# Shaping an antibody Fv against ribosomal protein bS18

The target is small ribosomal subunit protein bS18 from a Candidatus Levybacteria bacterium: MKKKQFKRPARKISVPKECYFCKEEKEPWYSDVASLQKFVTDRGKIVGRLRNGLCARHQRRLTFAIKHARIIALMPYTQRD

The starting antibody Fv is: VH: EVQLVESGGGLVQPKGSLKLSCAASGFKFSSNFMNWVRQAPGKGLEWVARIESKSNNYVTYYADSVKDRFTISRDDSQSMLYLQMNNLKTEDTAMYYCVRQPFDYWGQGTSVTVSS VL: DIQMTQSPASLSASVGETVTITCRASGNIYELLAWFQQKQGKSPQLLVYNAFMDVDGVPSRFSGSGSGTQYSLKINSLQPEDFGSYYCQHRGLLSDTFGGGTKLEIK

Structure prediction before any mutation:
């Protein structure tokens, strides 16, 4: 009798189908903290492109916006483990 | 197509009041910060006021030259931006522009003249 | 409050020349600076934001640079449509400040 191998169900990756900033018809902006904080983790890391659904253009602009928000103390820096 | 159309400019006497309007279309108005910028005849640009989006609690900011006299406001259900101007002075004479953050789209302006 | 000093106030140049316009901030503005073009009788148009970032539809002959308190707009190989006024802008949290402007005229 063949040994049954129980596989965990593959985790479904829920990636937004549309870029948030394209959908909202706006650009990432350093003082728009409500929008920027959607794309950082509880430890302050920027959510990666594969999970955030942003287009490449808006991903680059988001990164600069978060950098500026951190510089002027609107958002925290990444905490290390 | 993004459009910003200002109205409500005109001639007004010193110490008078005027309310400017800006009709926005072609984008999600409620998600965007909005600004007023003015330009006196033959002069440079001067930022006047900003109002943040609903998700940022509609926080407002003013240039020192207009603080306590001007009030920026918005009506997201009608996609309208407003500037209430009180106690007007001759130095408030300018073209007033409605501008979307990050200043990528500007209206054509409405002219305000403050003269006795 | 940050003050912006833009220079020169006016500039004459010929088609095909390269020109540079500068802005100095009274304190560090962390590349939160934009450049605008305004043609006579028209609304301003955004050329560069965050000191060096490209804007869709703006010709590549416009480029921004700088850091800290010193920023520049370079216009390579001037075209007839480039003559007009240019403004820098510090994009502050509590307020925005425009430079005094540079009028670029045909020689």
């Amino acid at each position: 009798m063949k040994k049954k191998q129980f596989k965990r169900p593959a985790r479904k990756i829920s990636v937004p189908k549309e870029c948030y900033f394209c959908k909202e018809e706006k650009e990432p902006w350093y003082s728009d903290v409500a929008s920027l904080q959607k794309f950082v983790t509880d430890r302050g890391k920027i959510v990666g492109r594969l999970r955030n659904g942003l287009c490449a253009r808006h991903q680059r602009r988001l990164t600069f916006a978060i950098k500026h928000a951190r510089i002027i103390a609107l958002m925290p820096y990444t905490q290390r483990d | 197509e993004v459009q910003l159309v200002e109205s409500g400019g005109g001639l007004v006497q010193p110490k008078g009041s005027l309310k400017l309007s800006c009709a926005a279309s072609g984008f999600k108005f409620s998600s965007n910060f909005m600004n007023w910028v003015r330009q006196a005849p033959g002069k440079g640009l001067e930022w006047v006021a900003r109002i943040e989006s609903k998700s940022n609690n509609y926080v407002t900011y003013y240039a020192d030259s207009v603080k306590d006299r001007f009030t920026i406001s918005r009506d997201d259900s009608q996609s309208m931006l407003y500037l209430q101007m009180n106690n007007l002075k001759t130095e408030d004479t300018a073209m007033y522009y409605c501008v979307r953050q990050p200043f990528d789209y500007w209206g054509q302006g409405t002219s305000v003249t403050v003269s006795s | 409050d940050i003050q912006m000093t833009q220079s020169p106030a006016s500039l004459s140049a010929s088609v095909g020349e390269t020109v540079t316009i500068t802005c100095r901030a009274s304190g560090n503005i962390y590349e939160l600076l934009a450049w605008f073009q305004q043609k006579q009788g028209k609304s301003p148009q955004l050329l560069v934001y965050n000191a060096f970032m490209d804007v869709d539809g703006v010709p590549s002959r416009f480029s921004g640079s700088g850091s800290g308190t010193q920023y520049s707009l370079k216009i390579n190989s001037l075209q007839p449509e480039d003559f007009g006024s240019y403004y820098c802008q510090h994009r502050g949290l509590l307020s925005d400040t425009f430079g005094g402007g540079t009028k670029l005229e045909i020689k």

Numbering runs sequentially along each chain. The site spans a target stretch from K23 to A34, largely loop, and a helical face bearing R57, R61, F64, H68 and I71. VH meets the loop stretch, while VL covers the helical face and reaches target W29 and Y30. Nothing here is measured in a lab: every structure and every effect comes from computation.

## VH and the loop stretch

The first design changes R to N at VH position 100, and predicted affinity stays about level. The arginine only grazes target E25 and the asparagine has no lasting contact, so the charge seems to matter little. The starting Fv is kept.

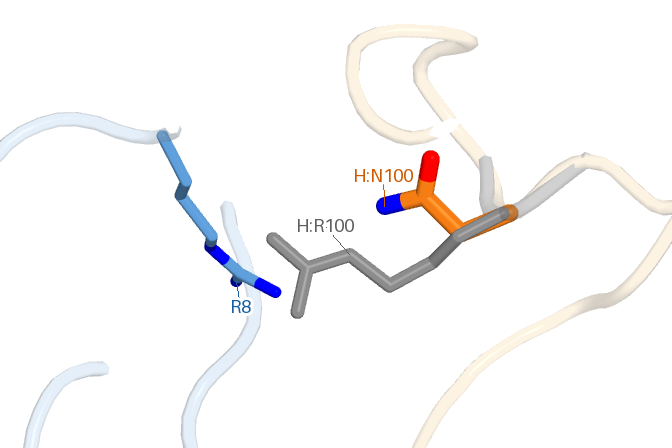
R to N at VH position 100 near target R8, with the old binder laid onto the new pose; old side chains are gray, new ones orange and target residues blue. These views use one predicted model apiece and draw its polar contacts as dashes; a bond that most other predictions lack is treated as absent in the text.

With S to W at VH position 31, the Fv is predicted to bind far more weakly. The serine hydrogen-bonds to target E24 and, through its backbone, to target K26. The variant has no reliable pose, but tryptophan lacks the hydroxyl and may be too large for this polar spot.

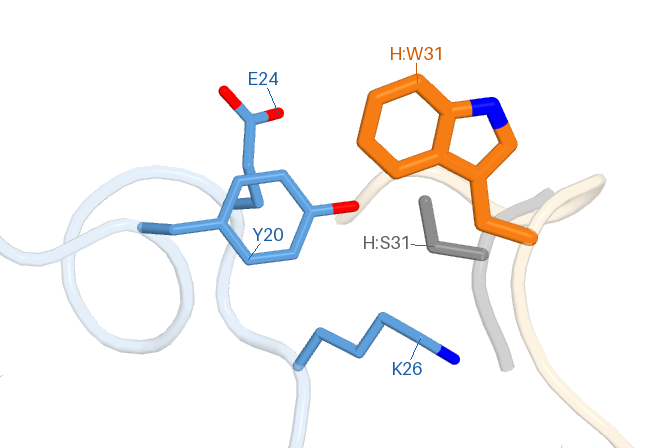
S to W at VH position 31, with target Y20, E24 and K26.

The next design combines N to F at VH position 56, P to K at VH position 102 and G to D at VL position 92. Predicted affinity decreases sharply. The original residues hydrogen-bond to target D32, rest on target E27 and W29, and make a backbone hydrogen bond to target Y30, respectively. The variant cannot be placed confidently, and no single substitution can be blamed.

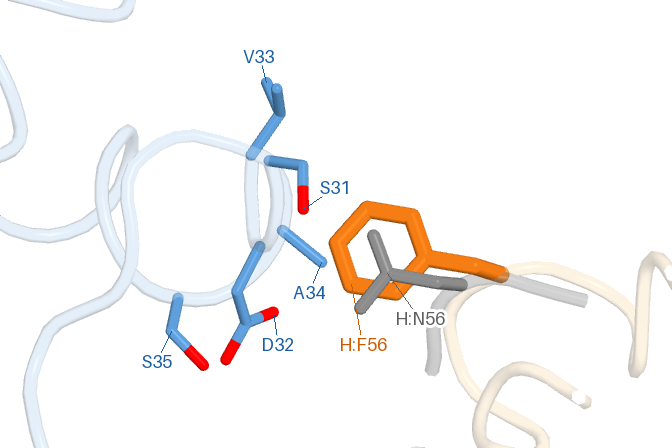
N to F at VH position 56, laid onto the earlier pose, with target S31 through S35.

In VH, F to Y at position 27, S to F at position 31 and Q to L at position 101 are together expected to hurt. VH F27 hardly reaches target E25, while VH Q101 lies against target W29. The new pose is uncertain. A second aromatic replacing the hydrogen-bonding serine is a plausible culprit, though it is not isolated.

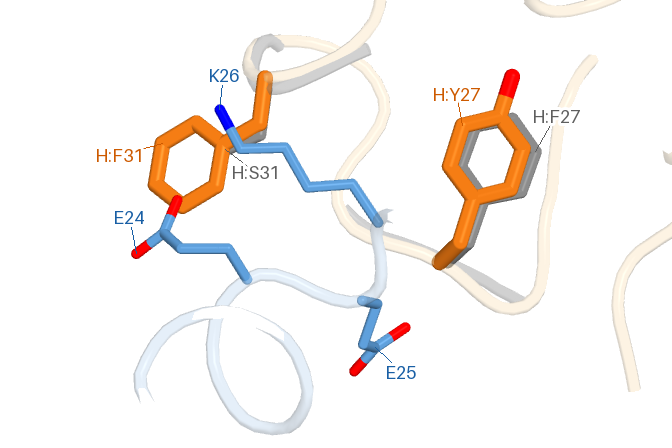
S to F at VH position 31 and F to Y at VH position 27, laid onto the earlier pose, with target E24, E25 and K26.

Changing F to Q at VH position 33 leaves predicted affinity essentially unchanged. Packing against target S31 and D32 gives way to a hydrogen bond with target S31, apparently an even trade.

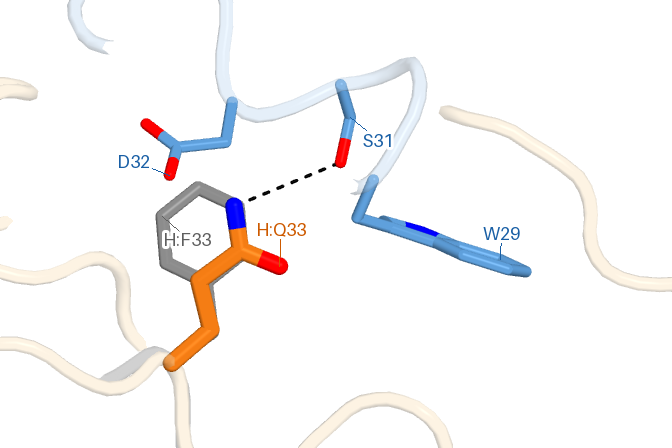
F to Q at VH position 33, with target W29, S31 and D32.

A design with N to G at VH position 32 and F to L at VH position 33 is expected to be a weaker binder. Glycine loses the asparagine's hydrogen bond to the backbone of target E25, and leucine only brushes target S31. Either loss could matter. The starting Fv remains the best design so far.

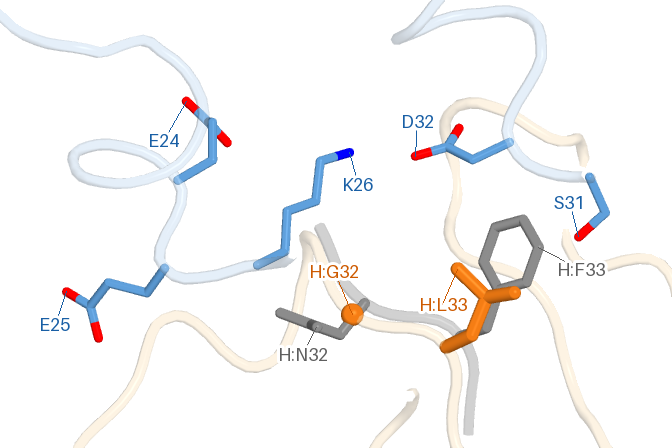
N to G at VH position 32 and F to L at VH position 33, with target E24, E25, K26, S31 and D32.

## Around the target's aromatic residues

With L to M at VL position 32 and D to E at VL position 96, the Fv is predicted to bind more tightly. Leucine packs against target Y30 and H68, and the longer, more flexible methionine also reaches target W29 and F64. Neither acid at VL position 96 holds a contact, which points toward the methionine without proving it. Although hydrogen bonds to target K26, R61 and H68 drop out, this becomes the best design so far, and both substitutions carry forward.

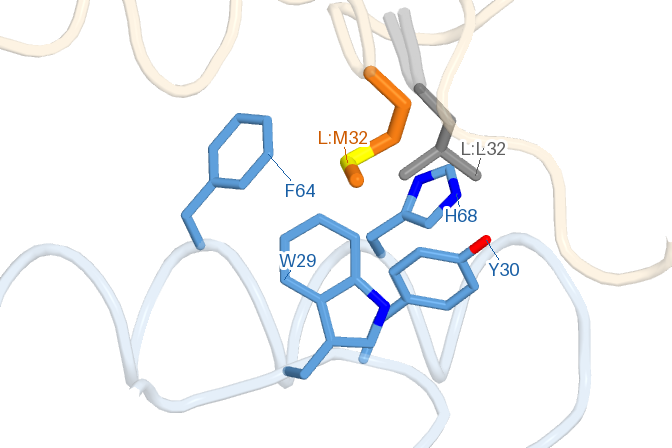
L to M at VL position 32, with target W29, Y30, F64 and H68.

Pairing E to N at VL position 31 with M back to L at VL position 32 is expected to hurt. The asparagine gives up the glutamate's packing on target F64, and leucine again misses target W29 and F64. This fits a useful role for methionine, though its neighbour changes too. The pair is dropped.

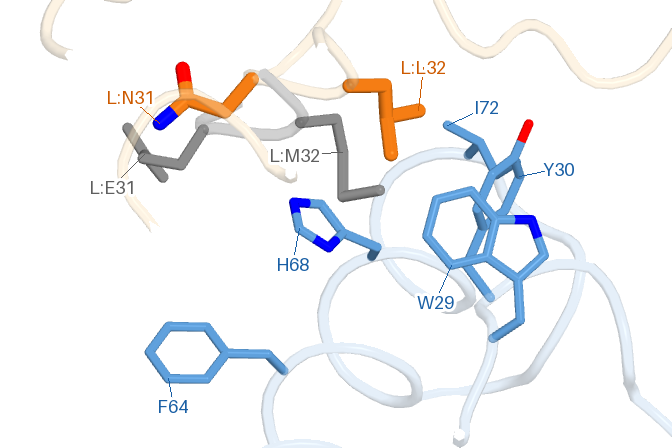
M to L at VL position 32 and E to N at VL position 31, with target W29, Y30, F64, H68 and I72.

On changing P to I at VH position 102, predicted affinity increases. Both residues sit on target E27 and W29, but neighbouring VH Q101 now packs on target K26 and hydrogen-bonds to the backbone of target E27. Isoleucine may keep the nonpolar contact while freeing the loop from proline's constraint. This is now the best design so far.

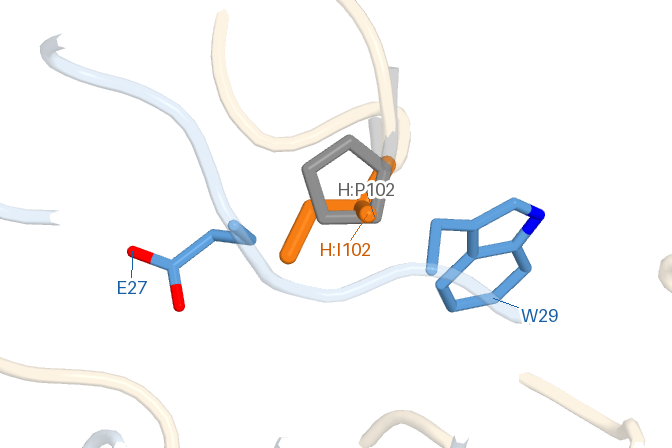
P to I at VH position 102, with target E27 and W29.

Next come Y to N at VL position 30 and E to N at VL position 31, which make little predicted difference. Tyrosine's packing on target I71 fades to glancing contacts, while VL N31 settles against target F64 and VH E52 gains a hydrogen bond to target S31. These shifts may cancel, and neither substitution is kept.

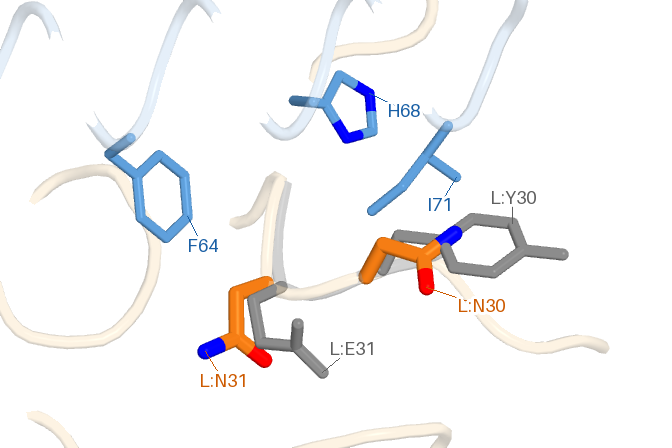
Y to N at VL position 30 and E to N at VL position 31, with target F64, H68 and I71.

A design with F to G at VH position 27, F to W at VH position 33 and Y to F at VL position 30 is predicted to bind more weakly. The new rings add packing on target D32 and H68, respectively. However, VH K28, S31 and N32 lose contacts with target E24 and E25. Glycine may loosen that binder loop, but the substitutions cannot be separated.

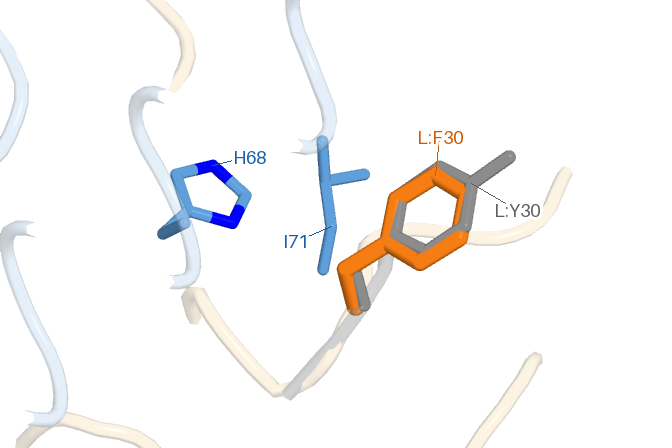
Y to F at VL position 30, with target H68 and I71.

Changing I to W at VH position 102 is expected to hurt badly. Tryptophan keeps target E27 and W29 and adds target P28, yet VH Q101 loses its packing on target K26 and E27, and VH S31 its packing on target E24. The large ring probably displaces its neighbours, so isoleucine stays.

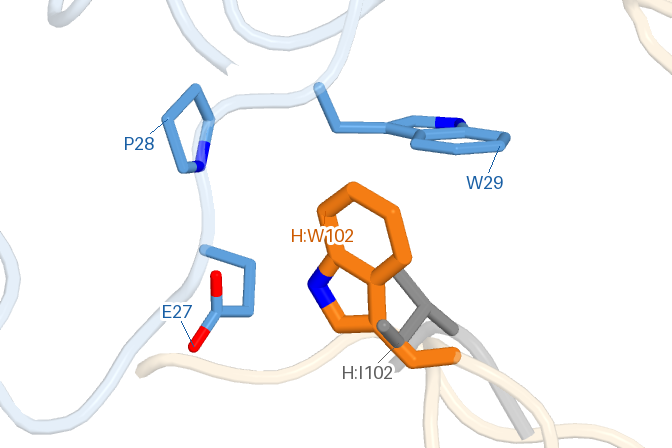
I to W at VH position 102, with target E27, P28 and W29.

## Charged and polar contacts across the site

Predicted affinity decreases with F to R at VH position 27, Y to N at VL position 30 and R to W at VL position 91. The new arginine forms a salt bridge with target E25, and the asparagine's backbone hydrogen-bonds to target H68. But VL position 91 loses its backbone hydrogen bond to target Y30, and VL M32 slips off target W29. Disturbing this central patch may outweigh the gains.

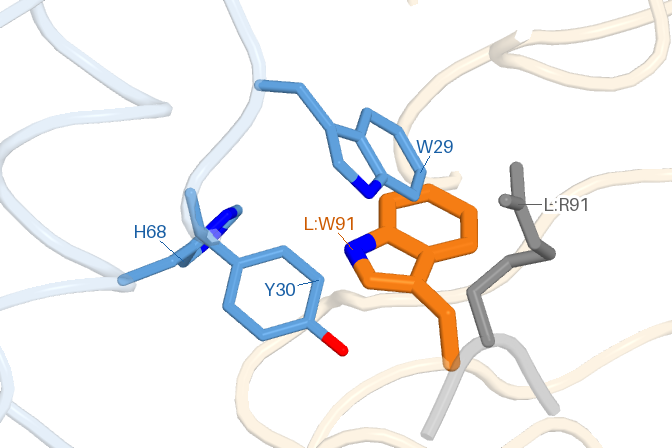
R to W at VL position 91, with target W29, Y30 and H68.

N to R at VH position 56 with D to E at VL position 56 is expected to give a weaker binder. Where asparagine now only skims the target, arginine packs on target S31 and D32 and hydrogen-bonds to the backbone of target S31. The longer glutamate, however, loses the salt bridge to target R57, and VL Y49 loses its hydrogen bond to target R61. Keeping a charge evidently need not preserve its pairing. The best design so far is unchanged.

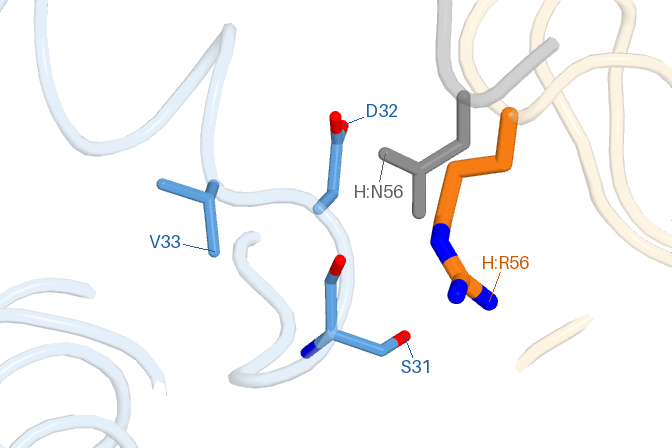
N to R at VH position 56, with target S31, D32 and V33.

A design with S to D at VH position 53, F to H at VH position 103 and Y to N at VL position 30 is predicted to bind more tightly. Unlike serine, aspartate engages the target, forming a salt bridge with target K26 despite the like charge of target D32 nearby. VH S31 also regains its hold on target K26. Neither residue at VH position 103 makes a steady contact, and VL N30 packs on target I71 as tyrosine did. The salt bridge is a plausible cause, but is not tested alone. All three substitutions are kept.

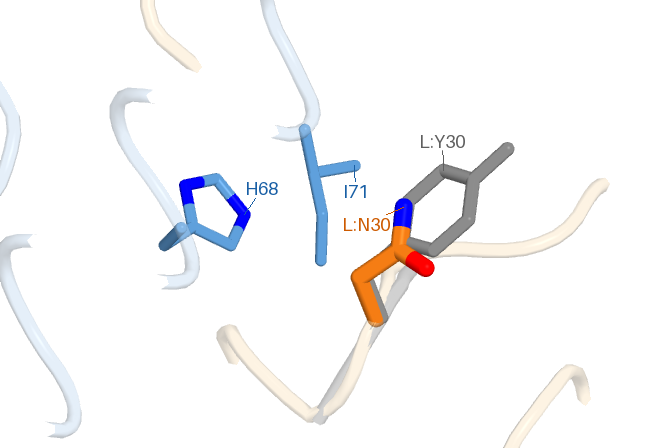
Y to N at VL position 30, with target H68 and I71.

## What the interface asks for

The best design overall carries VH D53, I102 and H103 with VL N30, M32 and E96. It is predicted to bind far more tightly than the start, with moderate confidence in the modelled interface.

Its sequence is: VH: EVQLVESGGGLVQPKGSLKLSCAASGFKFSSNFMNWVRQAPGKGLEWVARIEDKSNNYVTYYADSVKDRFTISRDDSQSMLYLQMNNLKTEDTAMYYCVRQIHDYWGQGTSVTVSS VL: DIQMTQSPASLSASVGETVTITCRASGNINEMLAWFQQKQGKSPQLLVYNAFMDVDGVPSRFSGSGSGTQYSLKINSLQPEDFGSYYCQHRGLLSETFGGGTKLEIK

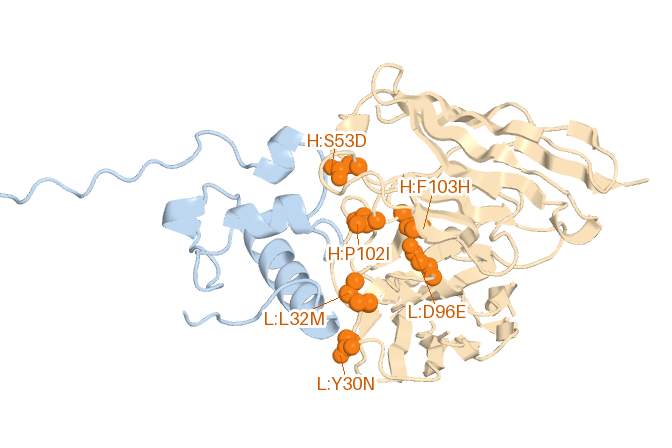
The whole final complex, with the target pale blue, the binder pale orange and side chains that differ from the start as orange spheres.

At the target's aromatic centre, the predictions favor medium-sized nonpolar side chains: isoleucine at VH position 102 against target W29, and probably methionine at VL position 32 against target W29, Y30 and H68. The backbone of VL R91, G92 and L93 hydrogen-bonds to target Y30, while VL F52 and M53 cover target F64.

Around that centre, they favor well-placed polar groups. VH K28, S31 and N32 hold target E24 through K26, VH D53 pairs with target K26, and VL D56 pairs with target R57. VH position 100 tolerates asparagine and VH position 33 tolerates glutamine.

The predictions argue most clearly against tryptophan at VH positions 31 and 102. More tentatively, they discourage glycine at VH positions 27 and 32, and any new contact that costs the existing ones around it.